A phenylalanine set in a helix, with a leucine on the loop just beyond it, gives a greasy landmark to this site on NapF, a ferredoxin-type protein from Kistimonas. Facing it is a 73-residue minibinder with two helices. Nothing here has been measured: structures and effects alike come from computational prediction.

Target sequence: MSQEELASPARRAFFRRFALKEETIEIPESDSPRPPWARNNREFLALCDSCHMCIDACPERILRASDESHAALQGKPVLNIDYGYCTFCAECVSVCPTGALDSQKGYASLPLRPTLTTRCQAEMGMACNLCAEACSKDAITADGLSAPVIQTDSCNGCGACAFSCLSSTIKMTRISNT

Starting binder: GQEKQDKSYELQKELKKIQKQINFILQMEYFYDIFKAGNDKELREEINKKYMYKNKLLNYIKKQIIKIIKKIL

This is the structural model for those sequences.
């Protein structure tokens, strides 16, 4: 069957529809990290229905509904570890009904790494190793008398070190793609 | 719901503020004790152990309070 009428009105409708499709192909990126085991951005946005079961299930209460203005992002689960950290307990992935979080297609990691924002109290001479003790990946070496040494390649992004830092010197910062 | 989550965040925000104040006081006490100890290596080691323990205790108490907040709210 030959193409029926790529001329005037059908062609205009096609190009209008095609232009809208191209716009949706450039899908938005969230400024906030997603729960662990989230699929890549395209798949996550296609599958997540904003049911919030993962938010309700998180025992550490580190997930919230996004307040980002873009319609595709608004309401989706995002990480907030200001007052907690991820234990990788898998409750979020176990309750996800759509597979937007998926234990086989996502990873038990978060795109966050610890950053020292000011001198820590060990750098100021007060012995401290709470961050190293909190790290379950042994990614932090601390002699207690100087700044901790952080092996970012070993870090899974959980946030336990920032949560345990009493001087609030450690902040979890999103890692950039390179 | 969302109302409970907002209350939990506000309580944890206040707790973090109190934690910072207590930590500042602990730091001032530590440096004063170290100043008084001078070059006494044995006493300086005792002071370091004391404040390492106080830091761990403060961290433990904070974790327990947050755990309660998250269970109630």
């Amino acid at each position: 069957m030959s193409q029926e009428e790529l001329a005037s009105p059908a062609r205009r409708a096609f190009f209008r529809r095609f232009a809208l499709k191209e716009e949706t192909i450039e899908i938005p990126e969230s400024d906030s990290p997603r729960p662990p085991w989230a699929r890549n951005n395209r798949e996550f946005l296609a599958l997540c229905d904003s049911c919030h079961m993962c938010i309700d299930a998180c025992p550490e209460r580190i997930l919230r509904a996004s307040d980002e203005s873009h319609a595709a992002l608004q309401g989706k689960p995002v990480l907030n570890i200001d007052y907690g950290y991820c234990t990788f307990c898998a409750e979020c992935v176990s309750v996800c009904p759509t597979g937007a979080l998926d234990s086989q297609k996502g990873y038990a990691s978060l795109p966050l790494r610890p950053t020292l924002t000011t001198r820590c109290q060990a750098e100021m001479g007060m012995a401290c190793n709470l961050c190293a003790e909190a790290c379950s990946k042994d990614a932090i070496t601390a002699d207690g008398l100087s700044a901790p040494v952080i092996q970012t390649d070993s870090c899974n992004g959980c946030g336990a070190c920032a949560f345990s830092c009493l001087s609030s010197t450690i902040k979890m910062t999103r890692i950039s793609n390179t | 719901g969302q109302e409970k989550q907002d209350k939990s965040y506000e309580l944890q925000k206040e707790l973090k503020k109190i934690q910072k104040q207590i930590n500042f006081i602990l730091q001032m006490e530590y440096f004063y004790d170290i100043f008084k100890a001078g070059n006494d290596k044995e006493l300086r080691e005792e002071i370091n152990k004391k404040y390492m323990y106080k830091n761990k205790l403060l961290n433990y108490i904070k974790k327990q309070i947050i755990k309660i907040i998250k269970k109630i709210l």

Each candidate is compared with the baseline, the best design up to that point. Changes such as K70E are always in the binder, while numbered three-letter residues belong to the target unless marked as the binder's.

## Reversing a charge

K70E replaces a second-helix lysine that lies against Glu60 and Arg61 and hydrogen-bonds to both. What happens to predicted binding? It gets weaker. The glutamate forms a salt bridge with Arg61 but loses the hydrogen bonds, and an acid may be unwelcome so near Glu60.

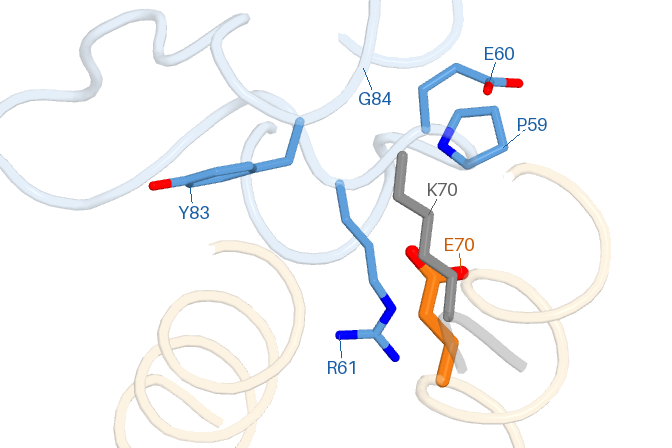
K70E beside Glu60 and Arg61, with the old side chain gray, the new one orange and target residues blue. Here and below, any dashes link polar atoms that lie close in one sampled model; a bond that most other predictions lack is treated as absent in the text.

## Lysine to arginine

K63R alters a lysine resting on Phe163. Would one anticipate weaker binding? No, comparable binding is predicted. Arginine keeps that contact and hydrogen-bonds to Ser164, but binder Lys70 loses a backbone bond to Arg61, perhaps evening things out.

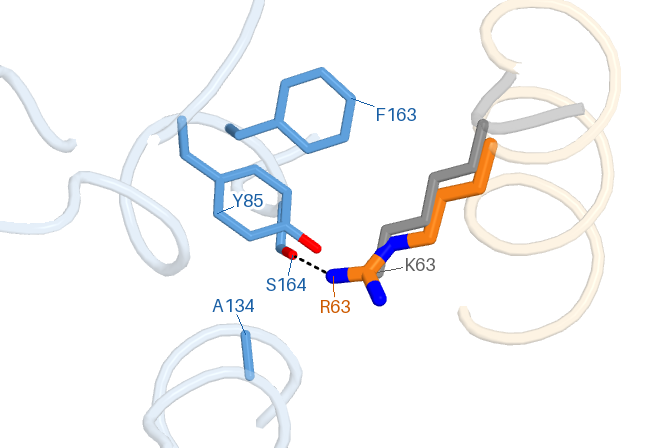
K63R with Phe163 and Ser164.

## Across both helices

K13R/Y30W/K56M changes a lysine grazing Tyr83, a tyrosine against Gly125 and Met126, and a lysine paired with Glu133. Does this compromise recognition? No, modelled recognition is about the same. Arginine settles against Tyr83 and tryptophan reaches Met124, possibly offsetting the lost salt bridge and the tyrosine's hydrogen bond to Gly125.

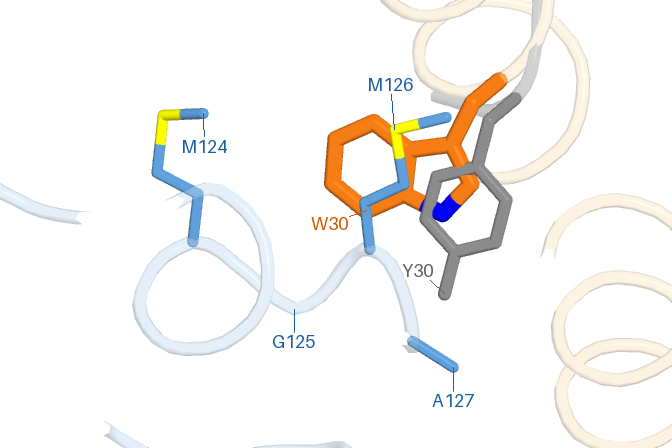
Y30W with Met124, Gly125 and Met126.

## An isoleucine and two arginines

In F31I/K63R/K70R, the outgoing residues touch Met124, Phe163 and the Glu60–Arg61 pair, respectively. Does the set help, hurt or stay neutral? It is predicted to be neutral. Isoleucine lets go of Met124, while the arginines add hydrogen bonds to Tyr85 and Ser164 and a salt bridge to Glu60. Gains and losses may cancel.

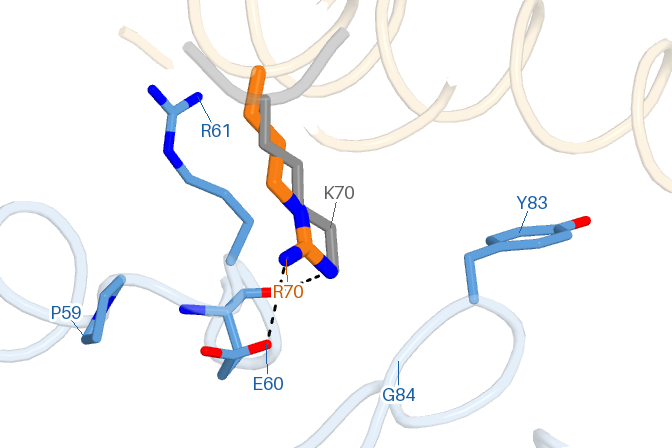
K70R near Glu60 and Arg61.

## One smaller, two greasier

N23G/F31W/K56I replaces an asparagine that hydrogen-bonds to Gln121 and touches Leu166, the phenylalanine on Met124, and Glu133's lysine partner. What becomes of binding? It is predicted to be far weaker. Tryptophan holds Met124 and isoleucine meets Leu130, but glycine makes no lasting contact, the salt bridge goes, and binder Gln27 loses its bond to Gln121. Helix-destabilizing glycine is a plausible culprit, though it is not tested alone.

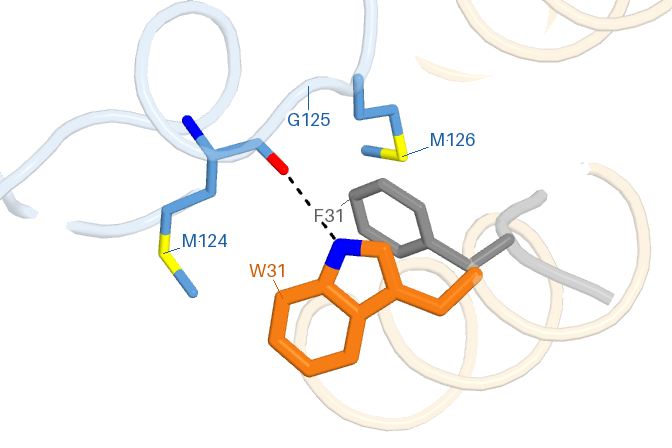
F31W beside Met124, Gly125 and Met126.

## Two charges and a ring

L26K/N59Y/K70E changes a leucine brushing Met126, an asparagine against Ser164, and the lysine at Glu60. Should we expect this candidate to bind less well? Yes, far weaker binding is expected. The model cannot place the binder reliably, so there are no contacts to interpret. K70E is unfavorable alone, but blame for this larger drop cannot be divided.

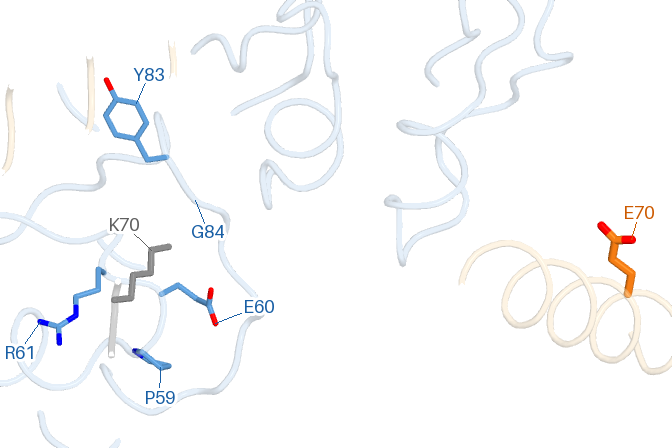
K70E near Glu60 and Arg61, with the variant laid onto the earlier design's pose.

## Tyrosine at position 56

K56Y replaces the lysine salt-bridged to Glu133. Does recognition suffer? No, the prediction is essentially unchanged. Tyrosine hydrogen-bonds to Asn129 and Glu133 and leans on Leu130, apparently a fair exchange for the charge pair.

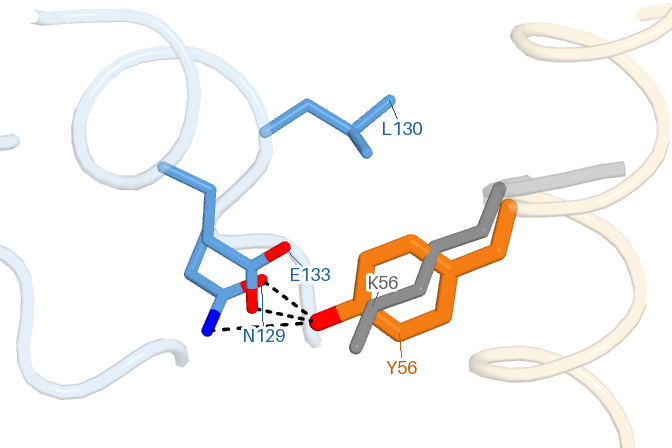
K56Y with Asn129, Leu130 and Glu133.

## Near the amino terminus

Q5Y replaces a first-helix glutamine that hydrogen-bonds to the Leu63 backbone. How would you rate it? It helps predicted binding and becomes the baseline. The ring lies along Arg61, Ile62, Leu63 and Arg64 and hydrogen-bonds to Asn80, while the binder's tip reaches Asp56 and Ala65. This broader coverage seems to outweigh binder Lys70 losing its hydrogen bonds.

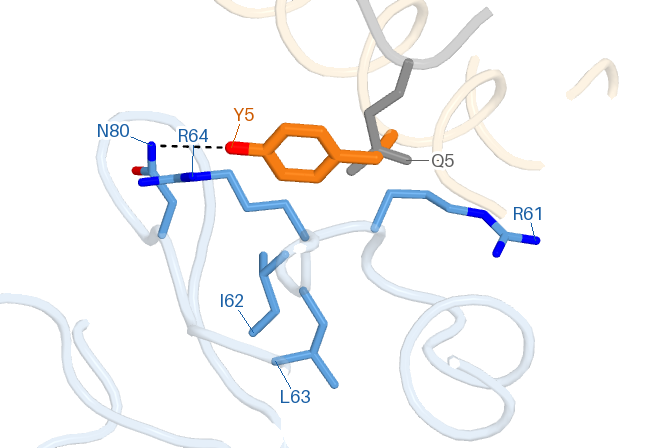
Q5Y with Arg61, Ile62, Leu63, Arg64 and Asn80.

## Glutamine to methionine

Q27M removes a glutamine that hydrogen-bonds to Gln121 and touches Met126. What does that do to binding? Very little, by the prediction. Methionine nestles against Met124 and Met126, and this nonpolar contact may compensate for the hydrogen bonds lost here and at binder Asn23.

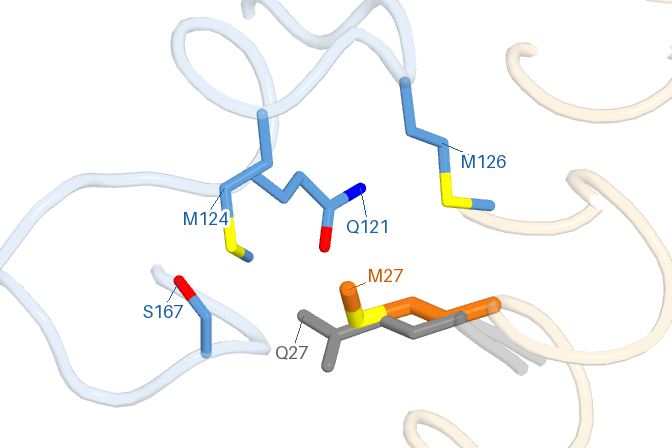
Q27M with Gln121, Met124 and Met126.

## A longer amide

N55Q lengthens a second-helix asparagine that sits against Leu166. Would one anticipate poorer binding? No, better binding is predicted, and the change joins Q5Y in the baseline. The extra methylene probably lets the amide reach Gln121, which it now hydrogen-bonds in place of binder Asn23, while still touching Leu166. Binder Lys16 also gains backbone partners in Ala162 and Cys165.

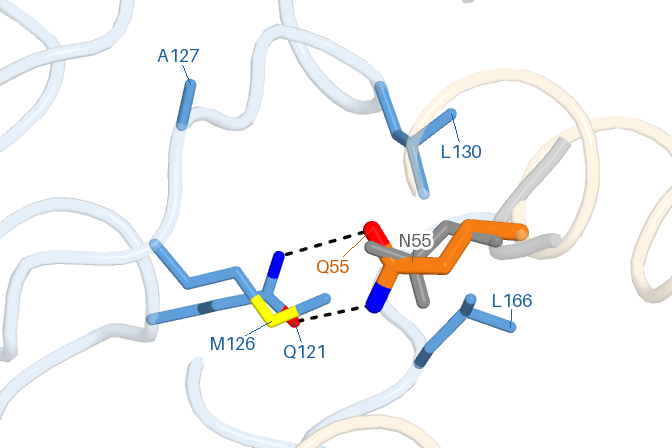
N55Q with Gln121, Met126 and Leu166.

## Aspartate at position 4

K4D replaces a lysine lying close to Arg61, positive beside positive. Is recognition compromised? No, in the model it is much the same. Aspartate removes the like-charge pairing but hardly reaches Arg61, suggesting that this edge position matters little.

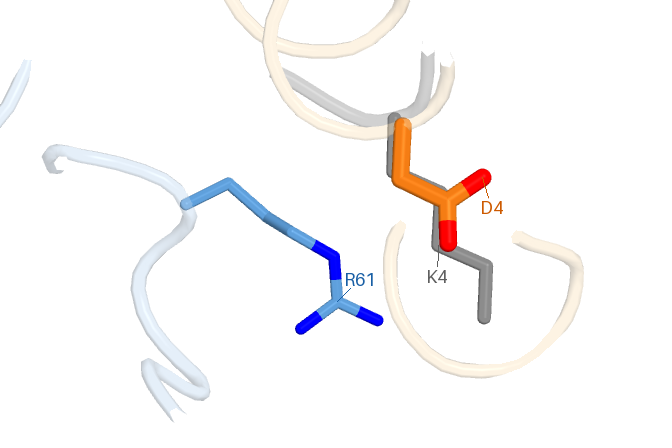
K4D and Arg61.

## An acid and two leucines

K16D/N59L/K70L replaces a lysine touching Tyr83 and bonded to Ala162 and Cys165, an asparagine against Ser164 and Leu166, and a lysine now salt-bridged to Glu60. Helpful, harmful or neutral? It is predicted to help, and all three changes enter the baseline.

Aspartate keeps the Tyr83 contact, the leucine at 59 spans Leu130, Ser164 and Leu166, and the one at 70 rests on Glu60 and Arg61. Binder Tyr9 gains a hydrogen bond to Asp82. Better nonpolar packing may be responsible, but no single change can claim the credit.

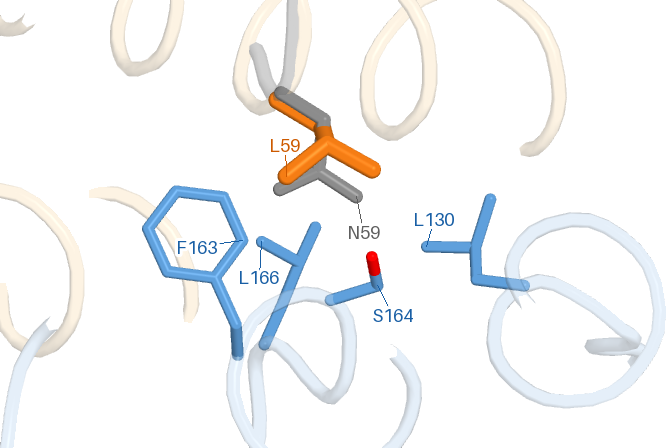
N59L with Leu130, Phe163, Ser164 and Leu166.

## Removing a charge

K20Q changes a lysine that hydrogen-bonds to Ser168 and sits near the like-charged Lys171. How does predicted binding respond? It stays roughly level. Glutamine preserves the bond to Ser168, and the repulsion it relieves is presumably mild.

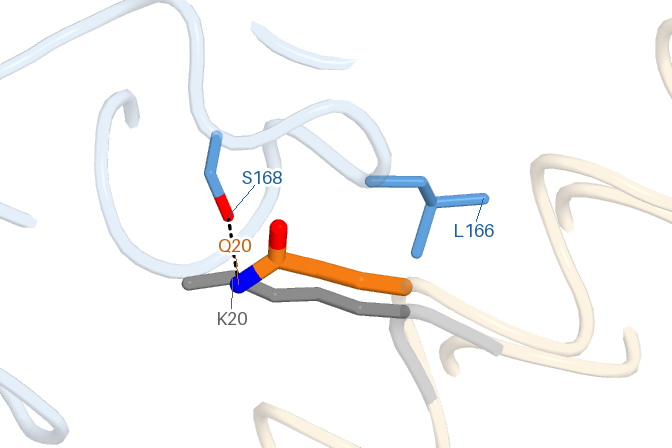
K20Q with Leu166 and Ser168.

## Along the second helix

Q55L/L59F/L70K replaces the glutamine bonded to Gln121, the leucine spanning Leu130 and Leu166, and the leucine by Glu60. Would you expect weaker binding? Yes, that is the prediction. Position 55 loses its hydrogen bond, and phenylalanine meets Phe163 while leaving both target leucines. Either loss could outweigh the restored salt bridge to Glu60.

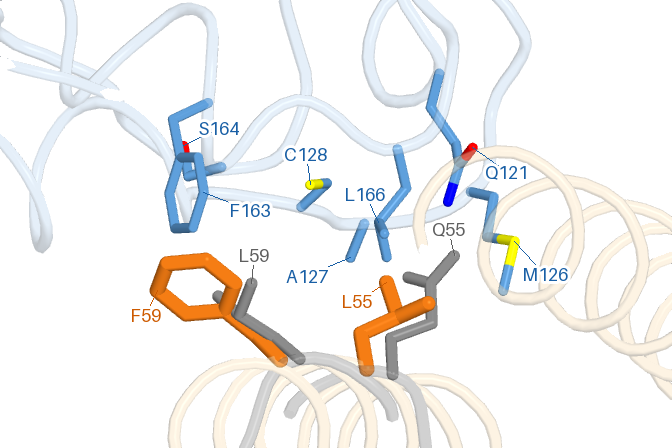
Q55L/L59F with Gln121, Met126, Phe163, Ser164 and Leu166.

## A larger ring

F31W, now alone, enlarges the phenylalanine against Met124 and Met126. Does it impair recognition? No, computed recognition holds about steady. Tryptophan keeps Met124 and trades Met126 for Gly125. This suggests that the other changes drive the drop seen with N23G/F31W/K56I.

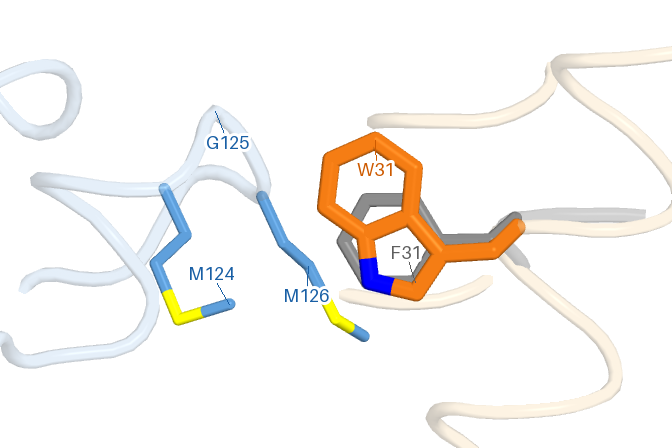
F31W with Met124, Gly125 and Met126.

## Phenylalanine at position 19

Q19F replaces a glutamine that touches Leu166 and hydrogen-bonds to its backbone. Is that a gain, a loss or a draw? The prediction is a draw. The ring finds no stable partner, but binder Lys20 now lies against Leu166 and Ser168, perhaps making up the difference.

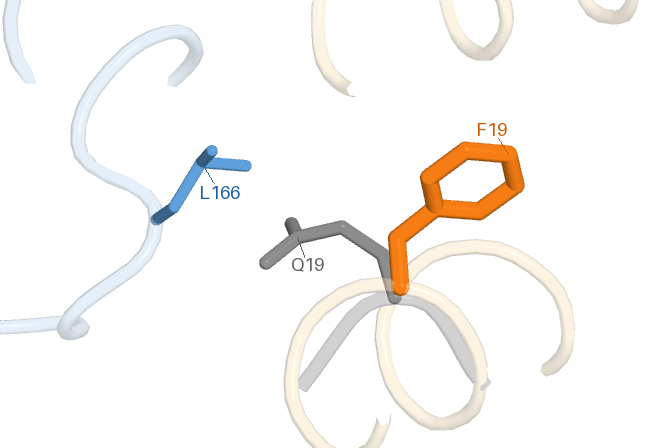
Q19F beside Leu166.

## What the target wants

The best design is Q5Y/K16D/N55Q/N59L/K70L. It has a confidently modelled interface and is predicted to bind far better than the start.

Final binder: GQEKYDKSYELQKELDKIQKQINFILQMEYFYDIFKAGNDKELREEINKKYMYKQKLLLYIKKQIIKIILKIL

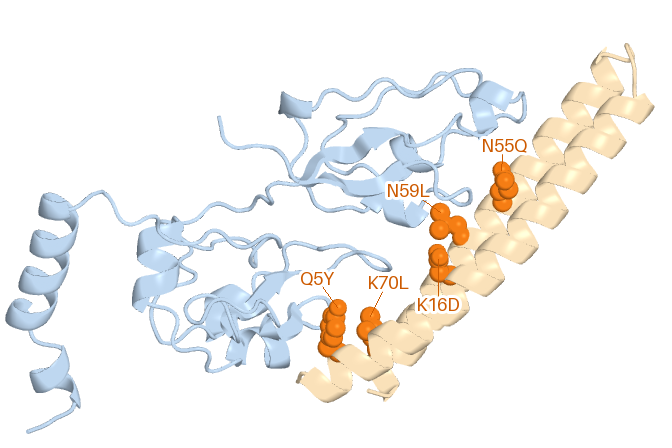
The final complex, with the target pale blue, the binder pale orange and side chains that differ from the start as orange spheres.

The predictions most clearly favor tyrosine at binder position 5, covering Arg61 through Arg64, and glutamine at 55, reaching Gln121 while touching Leu166. Leucines at 59, between Leu130 and Leu166, and at 70, against Glu60 and Arg61, are favored as a package with aspartate at 16.

Around these, binder Tyr9 and its helical neighbors cover Tyr83, rings at 30 and 31 meet the Met124–Met126 stretch, and long side chains at 62, 63 and 66 flank Phe163. Positions 4, 19, 20, 27, 31, 56 and 63 each tolerate the single change tried, so an extra hydrogen bond or a tidier charge is no guarantee of gain.

The predictions argue against glutamate at 70. They also counsel caution with glycine at 23, lysine at 26, leucine at 55 and aromatic rings at 59, although these appear only in unfavorable combinations and are never tested alone.